The target is a bacterial DUF1737 domain-containing protein: MNEKQRVYRFLTGVDDATFCHRVTEALSKGWELHGSPSYAYDAEARVMKCGQAVTKLVEPFEYSRDVVLGEL

The starting binder is a nanobody (VHH): QVQLQESGGGLVQAGGSLRLSCKASGISLSSAFTTWYRQAPGKERELVALISTSGTTYTVDSVKGRFTISRDNVQNTVYLEMNNLKPEDTAVYYCNAISDDDDEEYWGQGTQVTVSS

Here is the predicted structure of the unmutated complex.
């Protein structure tokens, strides 16, 4: 039944509309939200950063470090 | 190695126009969220406009109708067309890209835009 393979991305970005649009586009490509968002201060950049884990079920493939996750 | 290079800034009279370019190497902007930010002296950096991987655009209200973002996939370049410029548009403009290929963030060095009254 679940012959698919699950893949993972942790999307991050500055706390502005860019992050919302990026997460929304990922959802439109079949990624699903995983867990609660993260929100933290980046002291070096002096801005708040957002994070959101997403997962997707894809056809099985042999994993390597060269896989481009965003294009699955 | 990844580089973003802004160009097209300069001094312009109020009401004038400029077109900024952000040329990328080492990544494809067709696979990235590309964003223009700006920062005036003593102010926080602020979002101006973005273009998604699919070509969907967003511009903030303060520049809506005056600024247009676009992308040329052949030249691997994102543009910001700025019309009806006002003194409050004076800032350093930065190109930012977050690539879907590696989920990494990249910044250019910025280009100065100065709008005189």
């Amino acid at each position: 039944m679940n012959e698919k393979q699950r893949v993972y991305r942790f999307l991050t970005g500055v706390d502005d509309a860019t992050f919302c649009h990026r997460v929304t586009e990922a959802l439109s490509k079949g990624w699903e939200l995983h867990g609660s968002p993260s929100y933290a201060y980046d002291a070096e950049a002096r801005v708040m950063k957002c994070g959101q884990a997403v997962t997707k079920l894809v056809e099985p493939f042999e994993y390597s470090r060269d896989v481009v996750l965003g294009e699955l | 190695q990844v580089q973003l290079q802004e160009s097209g800034g300069g001094l312009v009279q109020a009401g004038g126009s400029l077109r900024l370019s952000c040329k990328a190497s080492g990544i494809s902007l067709s696979s990235a969220f590309t964003t223009w930010y700006r920062q005036a002296p003593g102010k926080e950096r602020e979002l101006v406009a973005l273009i998604s991987t699919s070509g969907t655009t967003y511009t903030v209200d303060s520049v809506k109708g005056r600024f247009t973002i676009s992308r040329d996939n052949v030249q691997n370049t994102v543009y910001l067309e700025m019309n009806n410029l006002k003194p409050e548009d004076t800032a350093v403009y930065y190109c930012n890209a977050i690539s879907d290929d590696d989920d990494e963030e990249y910044w250019g060095q910025g280009t100065q835009v100065t709008v005189s009254s």

The site centres on a target helix carrying Ala17, Thr18, His21, Arg22, Glu25 and Lys29, with Arg9, Asp16 and the stretch from Val68 to Glu71 nearby. Numbering is sequential along each chain rather than by an antibody scheme, and residues not labelled as the target's belong to the nanobody. All structures and binding outcomes here are computed, not measured. Each round mutates the best design so far and is compared with it.

Q: Phe33 in CDR1 rests against target His21, Arg22 and Glu25. In CDR2, Leu50 touches target Thr18 and His21, and Ser52 hydrogen-bonds to target Glu25. With Phe33Tyr + Leu50Glu + Ser52Gly, is predicted binding tightened or loosened?

A: Loosened, by the look of it, so the starting design stays. Tyr33 gains a hydrogen bond to target Glu25, but Gly52 loses one, and neither Tyr33 nor Glu50 reaches target His21. Uncovering that ring may be part of the cost.

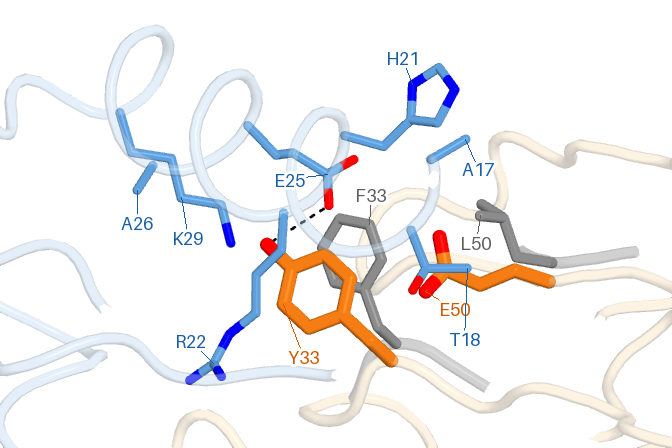
Phe33Tyr and Leu50Glu near target Thr18, His21, Arg22 and Glu25, with old side chains gray, new ones orange and target residues blue. Dashes in these pictures mark polar contacts in a single prediction; the description keeps to bonds found in a majority of the models.

Q: Beside Leu50, Ser54 hydrogen-bonds to target Glu25. In CDR3, Asp100 and Asp103 form salt bridges with target Arg9 and Arg22, and Asp100 also with target Lys29. Is Leu50Ser + Ser54Pro + Asp100Ser + Asp103Leu a neutral change?

A: No, it is predicted to be highly detrimental and is discarded. No reliable binding arrangement emerges. Removing acids from a positive patch is a plausible cause, though the other mutations may contribute.

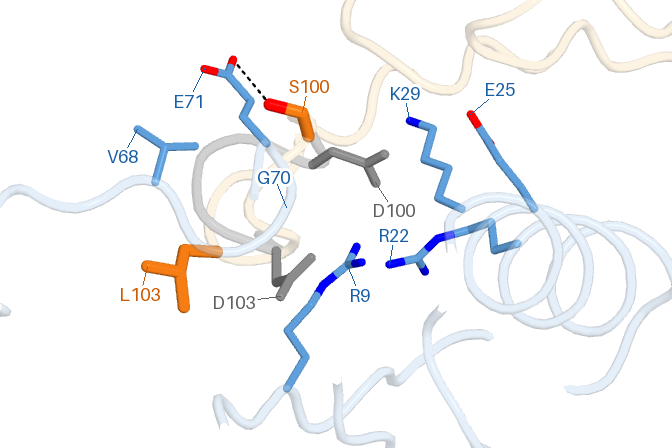
Asp100Ser and Asp103Leu with target Arg9, Arg22 and Lys29.

Q: Ser31 grazes target Glu71, and Ser99 target Arg22. In CDR2, Thr53 hydrogen-bonds to target Glu25 and Lys29, while Tyr58 lies against target Ala17 and His21. If we swap in Ser31Ala + Thr53Glu + Tyr58Asn + Ser99Asn, does the binder hold on differently?

A: Yes, its modelled hold weakens, so nothing is kept. Glu53 pairs with target Lys29 but sits near target Glu25, where repulsion may offset the gain. Asn58 misses target Ala17, and Ala31 and Asn99 make no lasting contact.

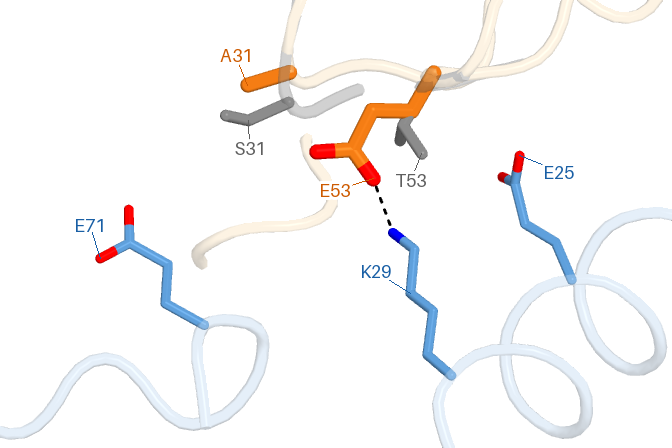
Thr53Glu and Ser31Ala with target Glu25, Lys29 and Glu71.

Q: Leu50 covers target Thr18 and His21, while Ile98 leans on target Arg22 and Ser99 brushes it. How does binding shift, if at all, with Leu50Ile + Ile98Val + Ser99Tyr?

A: The prediction shifts downward, and the set is dropped. Ile50 and Val98 keep the same partners, Tyr99 finds none, and Asp100 loses its salt bridge to target Arg22. The new shapes may fit less snugly, but no single cause stands out.

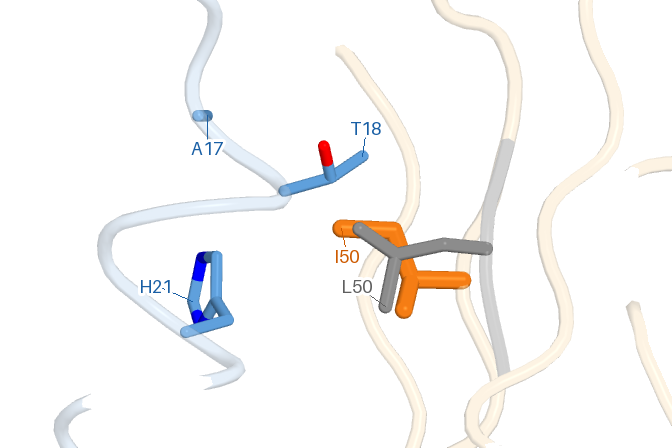
Leu50Ile beside target Ala17, Thr18 and His21.

Q: Thr53 hydrogen-bonds to target Glu25 and Lys29. What does Thr53Tyr do to predicted target engagement?

A: Engagement is probably much weaker, so Thr53 stays. The ring lies against the same residues without those hydrogen bonds. This spot seems to suit a small hydroxyl side chain able to serve either charge.

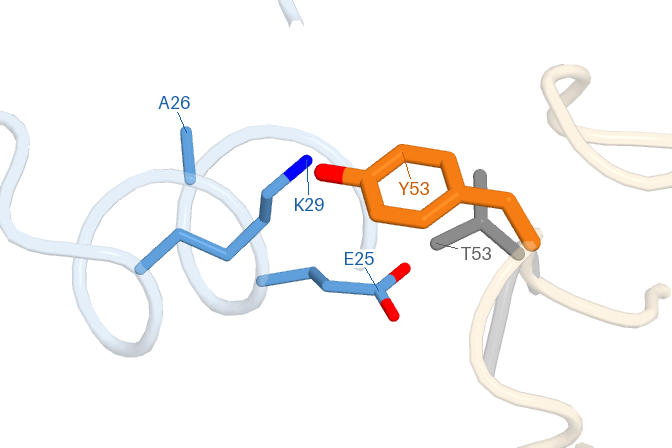
Thr53Tyr with target Glu25, Ala26 and Lys29.

Q: Tyr58 touches target Ala17 and His21, and Asp100 pairs with target Arg9, Arg22 and Lys29. Asp101 rests on target Val68, near the negative target Glu71. Does Tyr58Arg + Asp100Glu + Asp101Ile undermine the best design so far?

A: Yes, in the prediction it does, and it is set aside. Ile101 contacts target Val68 and Glu71, but Arg58 loses target Ala17, and Glu100 keeps a salt bridge only to target Lys29. The longer acid may put its charge in the wrong place.

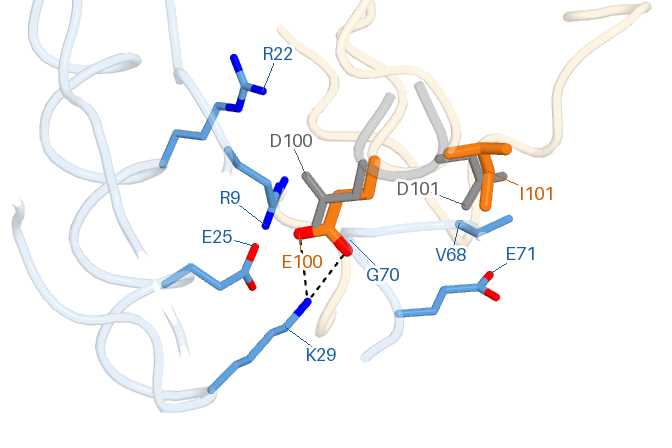
Asp100Glu and Asp101Ile with target Arg9, Arg22, Lys29, Val68 and Glu71.

Q: Thr35 skims target Thr18, Ile98 touches target Arg22, and Asp101 touches target Val68. With Thr35Lys + Ile98Pro + Asp101Asn, is binding tightened or loosened?

A: Greatly loosened in the model, so none is retained. The complex cannot be placed with confidence. Lysine might crowd the interface, or proline might bend CDR3, but there are no contacts to decide the matter.

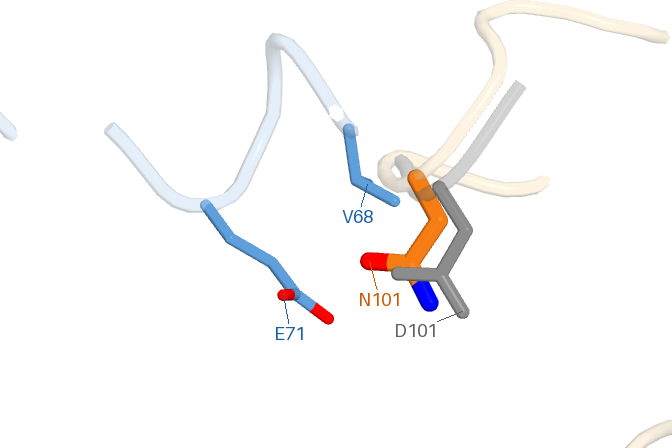
Asp101Asn with target Val68 and Glu71.

Q: Phe33, Leu50 and Tyr58 surround target His21, and Ser99 just reaches target Arg22. Is Phe33Ile + Leu50Phe + Tyr58Asp + Ser99Leu neutral for binding?

A: No, the computed effect is strongly detrimental, and the starting design remains. Phe50 keeps target Thr18 and His21, and Leu99 still grazes target Arg22. However, Ile33 only brushes target Thr18, Asp58 loses contact, and Ser52 lets go of target Glu25. Removing the rings at 33 and 58 may unseat the helix.

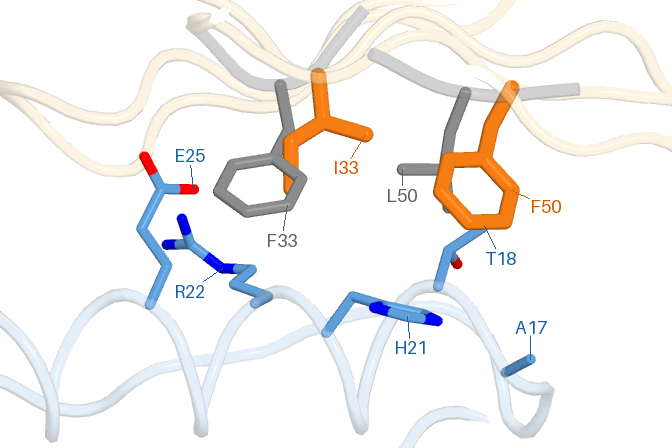
Phe33Ile and Leu50Phe with target Thr18, His21, Arg22 and Glu25.

Q: Tyr58 sits against target Ala17 and His21. If we swap in Tyr58Lys, does the binder hold on differently?

A: Yes, it is expected to lose some hold, so Tyr58 stays. Lys58 touches only target His21, and framework Leu47 slips off target Asp16 and Ala17. A flexible, charged chain probably covers this edge less well than a ring.

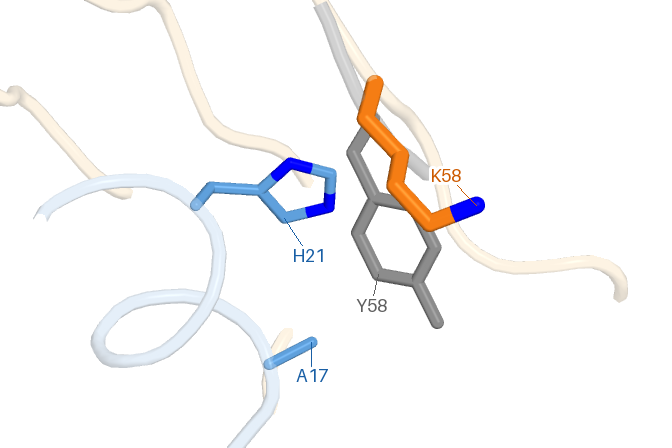
Tyr58Lys beside target Ala17 and His21.

Q: Asp100 pairs with target Arg9, Arg22 and Lys29, though it also lies near target Glu25. How does binding shift with Asp100Arg?

A: Downward, as modelled, and Asp100 is retained. Arg100 forms a salt bridge with target Glu71, but gives up the original pairings and sits near the positive target Lys29. The basic cluster appears to be the more valuable partner.

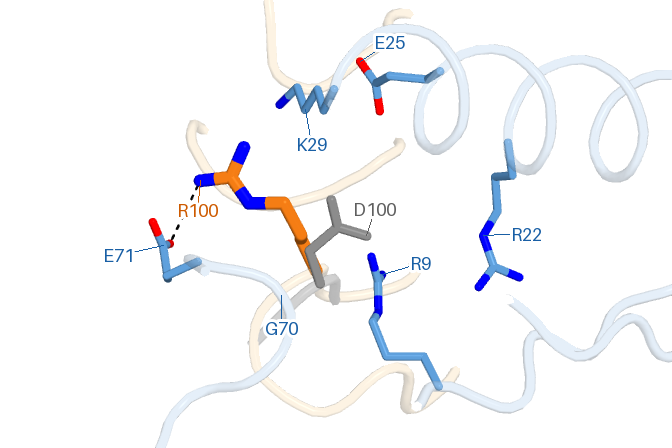
Asp100Arg among target Arg9, Arg22, Glu25, Lys29 and Glu71.

Q: Leu50 lies over target Thr18 and His21. What is the predicted consequence of Leu50Phe alone?

A: Probably stronger engagement, and this becomes the best design so far. Phe50 keeps the same partners, and Thr35 and Leu47 settle against target Thr18, although Tyr58 leaves target His21. The broader ring likely fills this space better, which suggests its companions caused the earlier loss in combination.

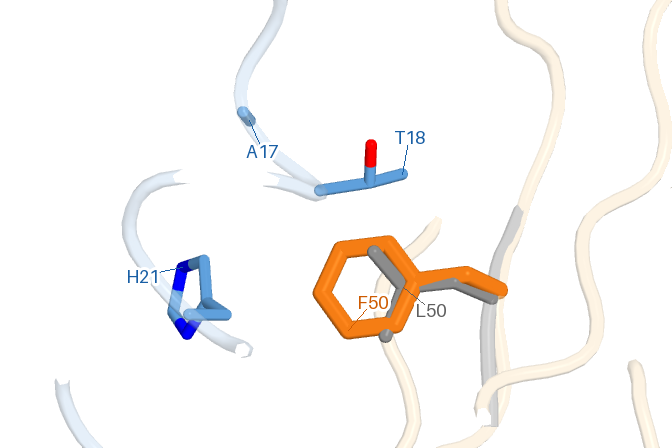
Leu50Phe beside target Ala17, Thr18 and His21.

Q: Ala32 in CDR1 has no persistent contact with the target. Does Ala32Val undermine the best design so far?

A: Yes, severely in the prediction, so Ala32 stays. Val32 makes no contact either, yet Asp100 loses its salt bridges to target Arg22 and Lys29. The branched side chain may disturb the loops from within the nanobody.

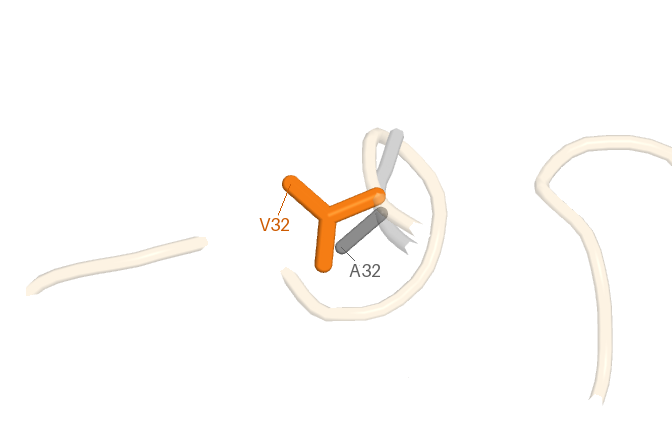
Ala32Val, with no target residue close enough to be drawn.

Q: Tyr58 now only grazes target Ala17. With Tyr58Phe, is predicted binding tightened or loosened?

A: Seemingly neither, and the mutation is not adopted. Phe58 has no stable target contact, so the hydroxyl appears to contribute little here.

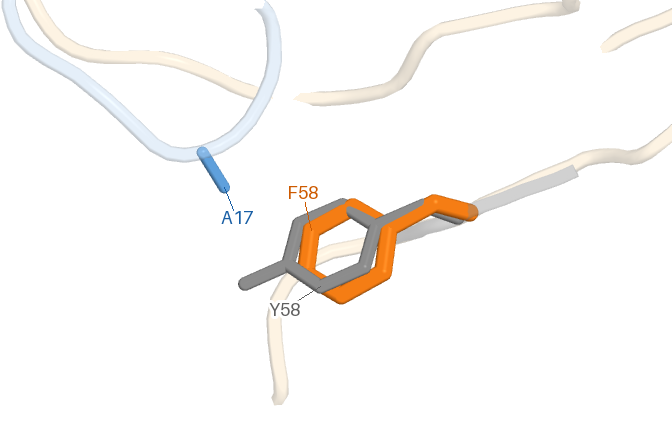
Tyr58Phe near target Ala17.

Q: Ile98 touches target Arg22, Asp101 touches target Val68, and Asp103 pairs with target Arg9 and Arg22. Is Ile98Val + Asp101Asn + Asp103Pro a neutral change?

A: No, it is modelled as very detrimental and is rejected. Val98 keeps its partner, Asn101 bonds to the backbone of target Val67 and Leu69, and Pro103 meets target Thr12. These contacts apparently cannot replace the salt bridges of Asp103, or the one Asp100 loses to target Lys29.

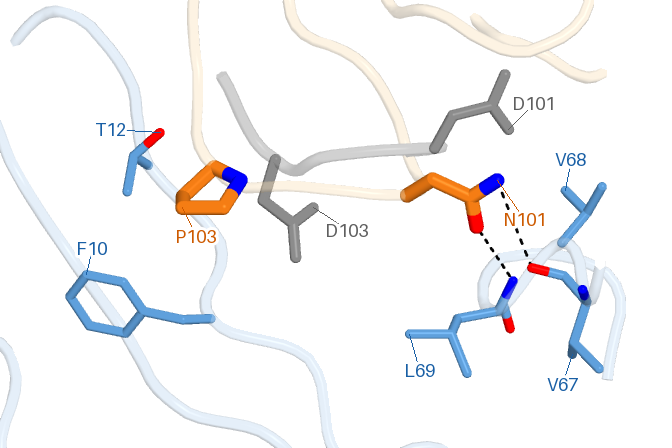
Asp101Asn and Asp103Pro near target Thr12, Val67, Val68 and Leu69, with the old binder laid onto the new pose.

Q: Ser28 is clear of the target, Ser54 hydrogen-bonds to target Glu25, and Asp101 rests on target Val68 near target Glu71. If we swap in Ser28Glu + Ser54Leu + Asp101Leu, does the binder hold on differently?

A: Yes, it is predicted to hold on better, and all are carried forward. Glu28 makes no contact. Leu54 keeps a backbone hydrogen bond to target Glu25 and lies along that residue and target Lys29. Leu101 touches target Val68 and bonds backbone to backbone with target Gly70. Added nonpolar contact and less repulsion may outweigh Asp100 losing its salt bridge to target Arg22, though no mutation can be credited alone.

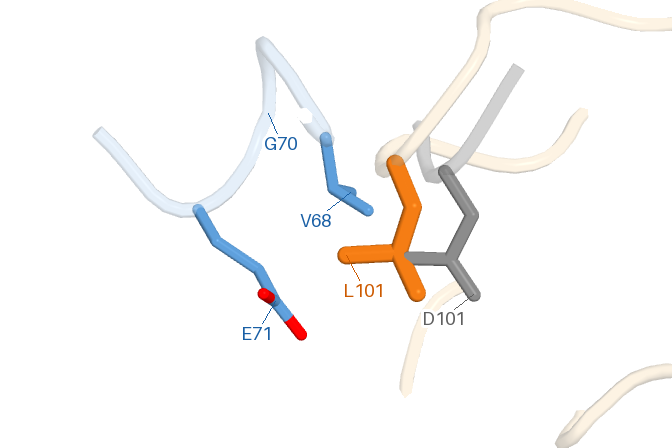
Asp101Leu with target Val68, Gly70 and Glu71.

Q: Ser31, Thr56, Tyr58 and Asp102 currently make no lasting target contact. How does binding shift with Ser31Thr + Thr56Val + Tyr58Phe + Asp102Asn?

A: The computed shift is upward, making this the best design so far. Only Phe58 gains a contact, with target Ala17. Since Tyr58Phe alone was neutral earlier, the contacts do not really explain the gain.

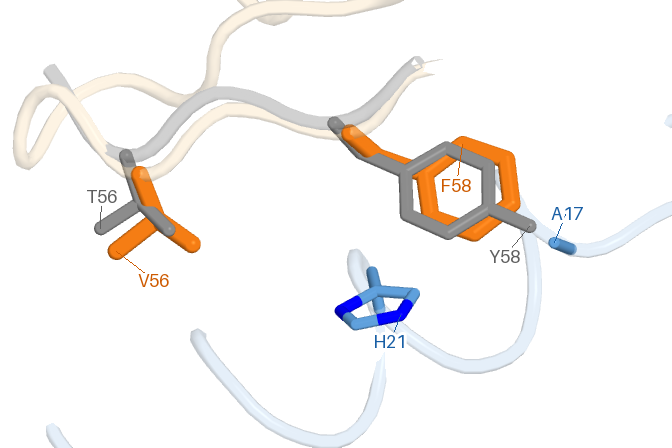
Tyr58Phe and Thr56Val with target Ala17 and His21.

Q: Ser52 hydrogen-bonds to target Glu25, Phe58 touches target Ala17, and Asp103 pairs with target Arg9 and Arg22. What does Ser52Lys + Phe58Met + Asp103Tyr do to predicted engagement?

A: Engagement is probably far weaker, so the set is discarded. No dependable complex is found. Loss of the acid at 103 and crowding at 52 are both plausible causes.

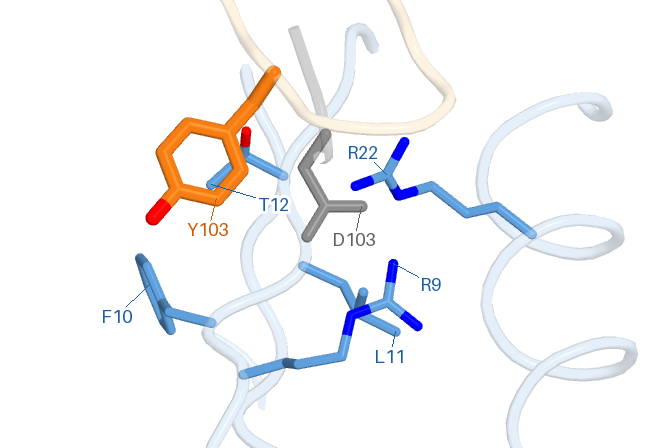
Asp103Tyr with target Arg9, Leu11, Thr12 and Arg22.

Q: Phe33 spans target His21, Arg22 and Glu25. Does Phe33Pro undermine the best design so far?

A: Yes, predicted binding falls, and Phe33 stays. Pro33 reaches only target Arg22. Phe50 and Phe58 pick up contacts on the helix, but these seemingly cannot make up for the missing aromatic ring.

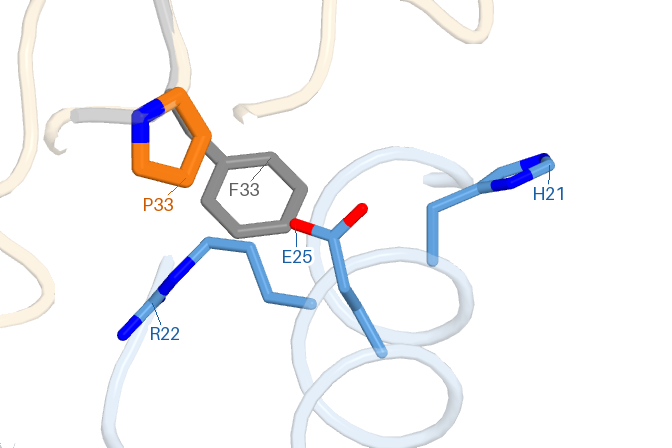
Phe33Pro beside target His21, Arg22 and Glu25.

The best design overall carries Ser28Glu + Ser31Thr + Leu50Phe + Ser54Leu + Thr56Val + Tyr58Phe + Asp101Leu + Asp102Asn. It is predicted to bind far better than the start, through a confidently modelled interface.

Its sequence is: QVQLQESGGGLVQAGGSLRLSCKASGIELSTAFTTWYRQAPGKERELVAFISTLGVTFTVDSVKGRFTISRDNVQNTVYLEMNNLKPEDTAVYYCNAISDLNDEEYWGQGTQVTVSS

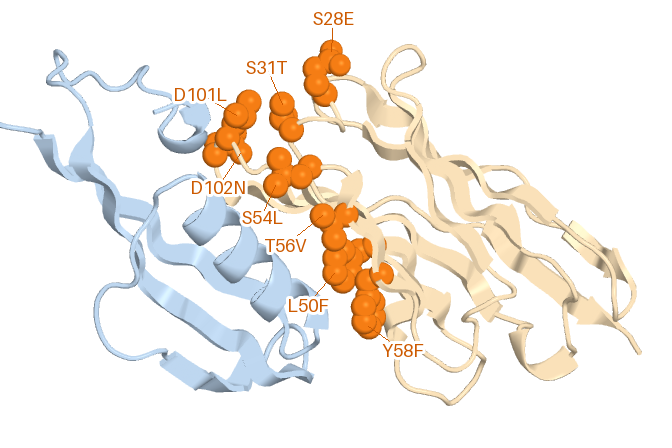
The whole final complex, with the target pale blue, the binder pale orange and side chains that differ from the start as orange spheres.

The predictions favor aromatic cover for the target helix: Phe33 over target His21, Arg22 and Glu25, Phe50 over target Thr18 and His21, and a ring at 58 beside target Ala17. They favor small hydroxyl side chains at 52 and 53 for target Glu25, with Thr53 also serving target Lys29, and aspartates at 100 and 103 for the basic cluster of target Arg9, Arg22 and Lys29. Leucines suit the rim at 54 and 101, though they were only tested as part of a set. Tyr37, Leu47 and Ile98 complete the interface at target Asp16, Thr18 and Arg22, respectively.

The same predictions argue against bulk at 53, charge at 58, and replacing Phe33 or the aspartates at 100 and 103. They also favor keeping Ala32 small, even though it never settles against the target.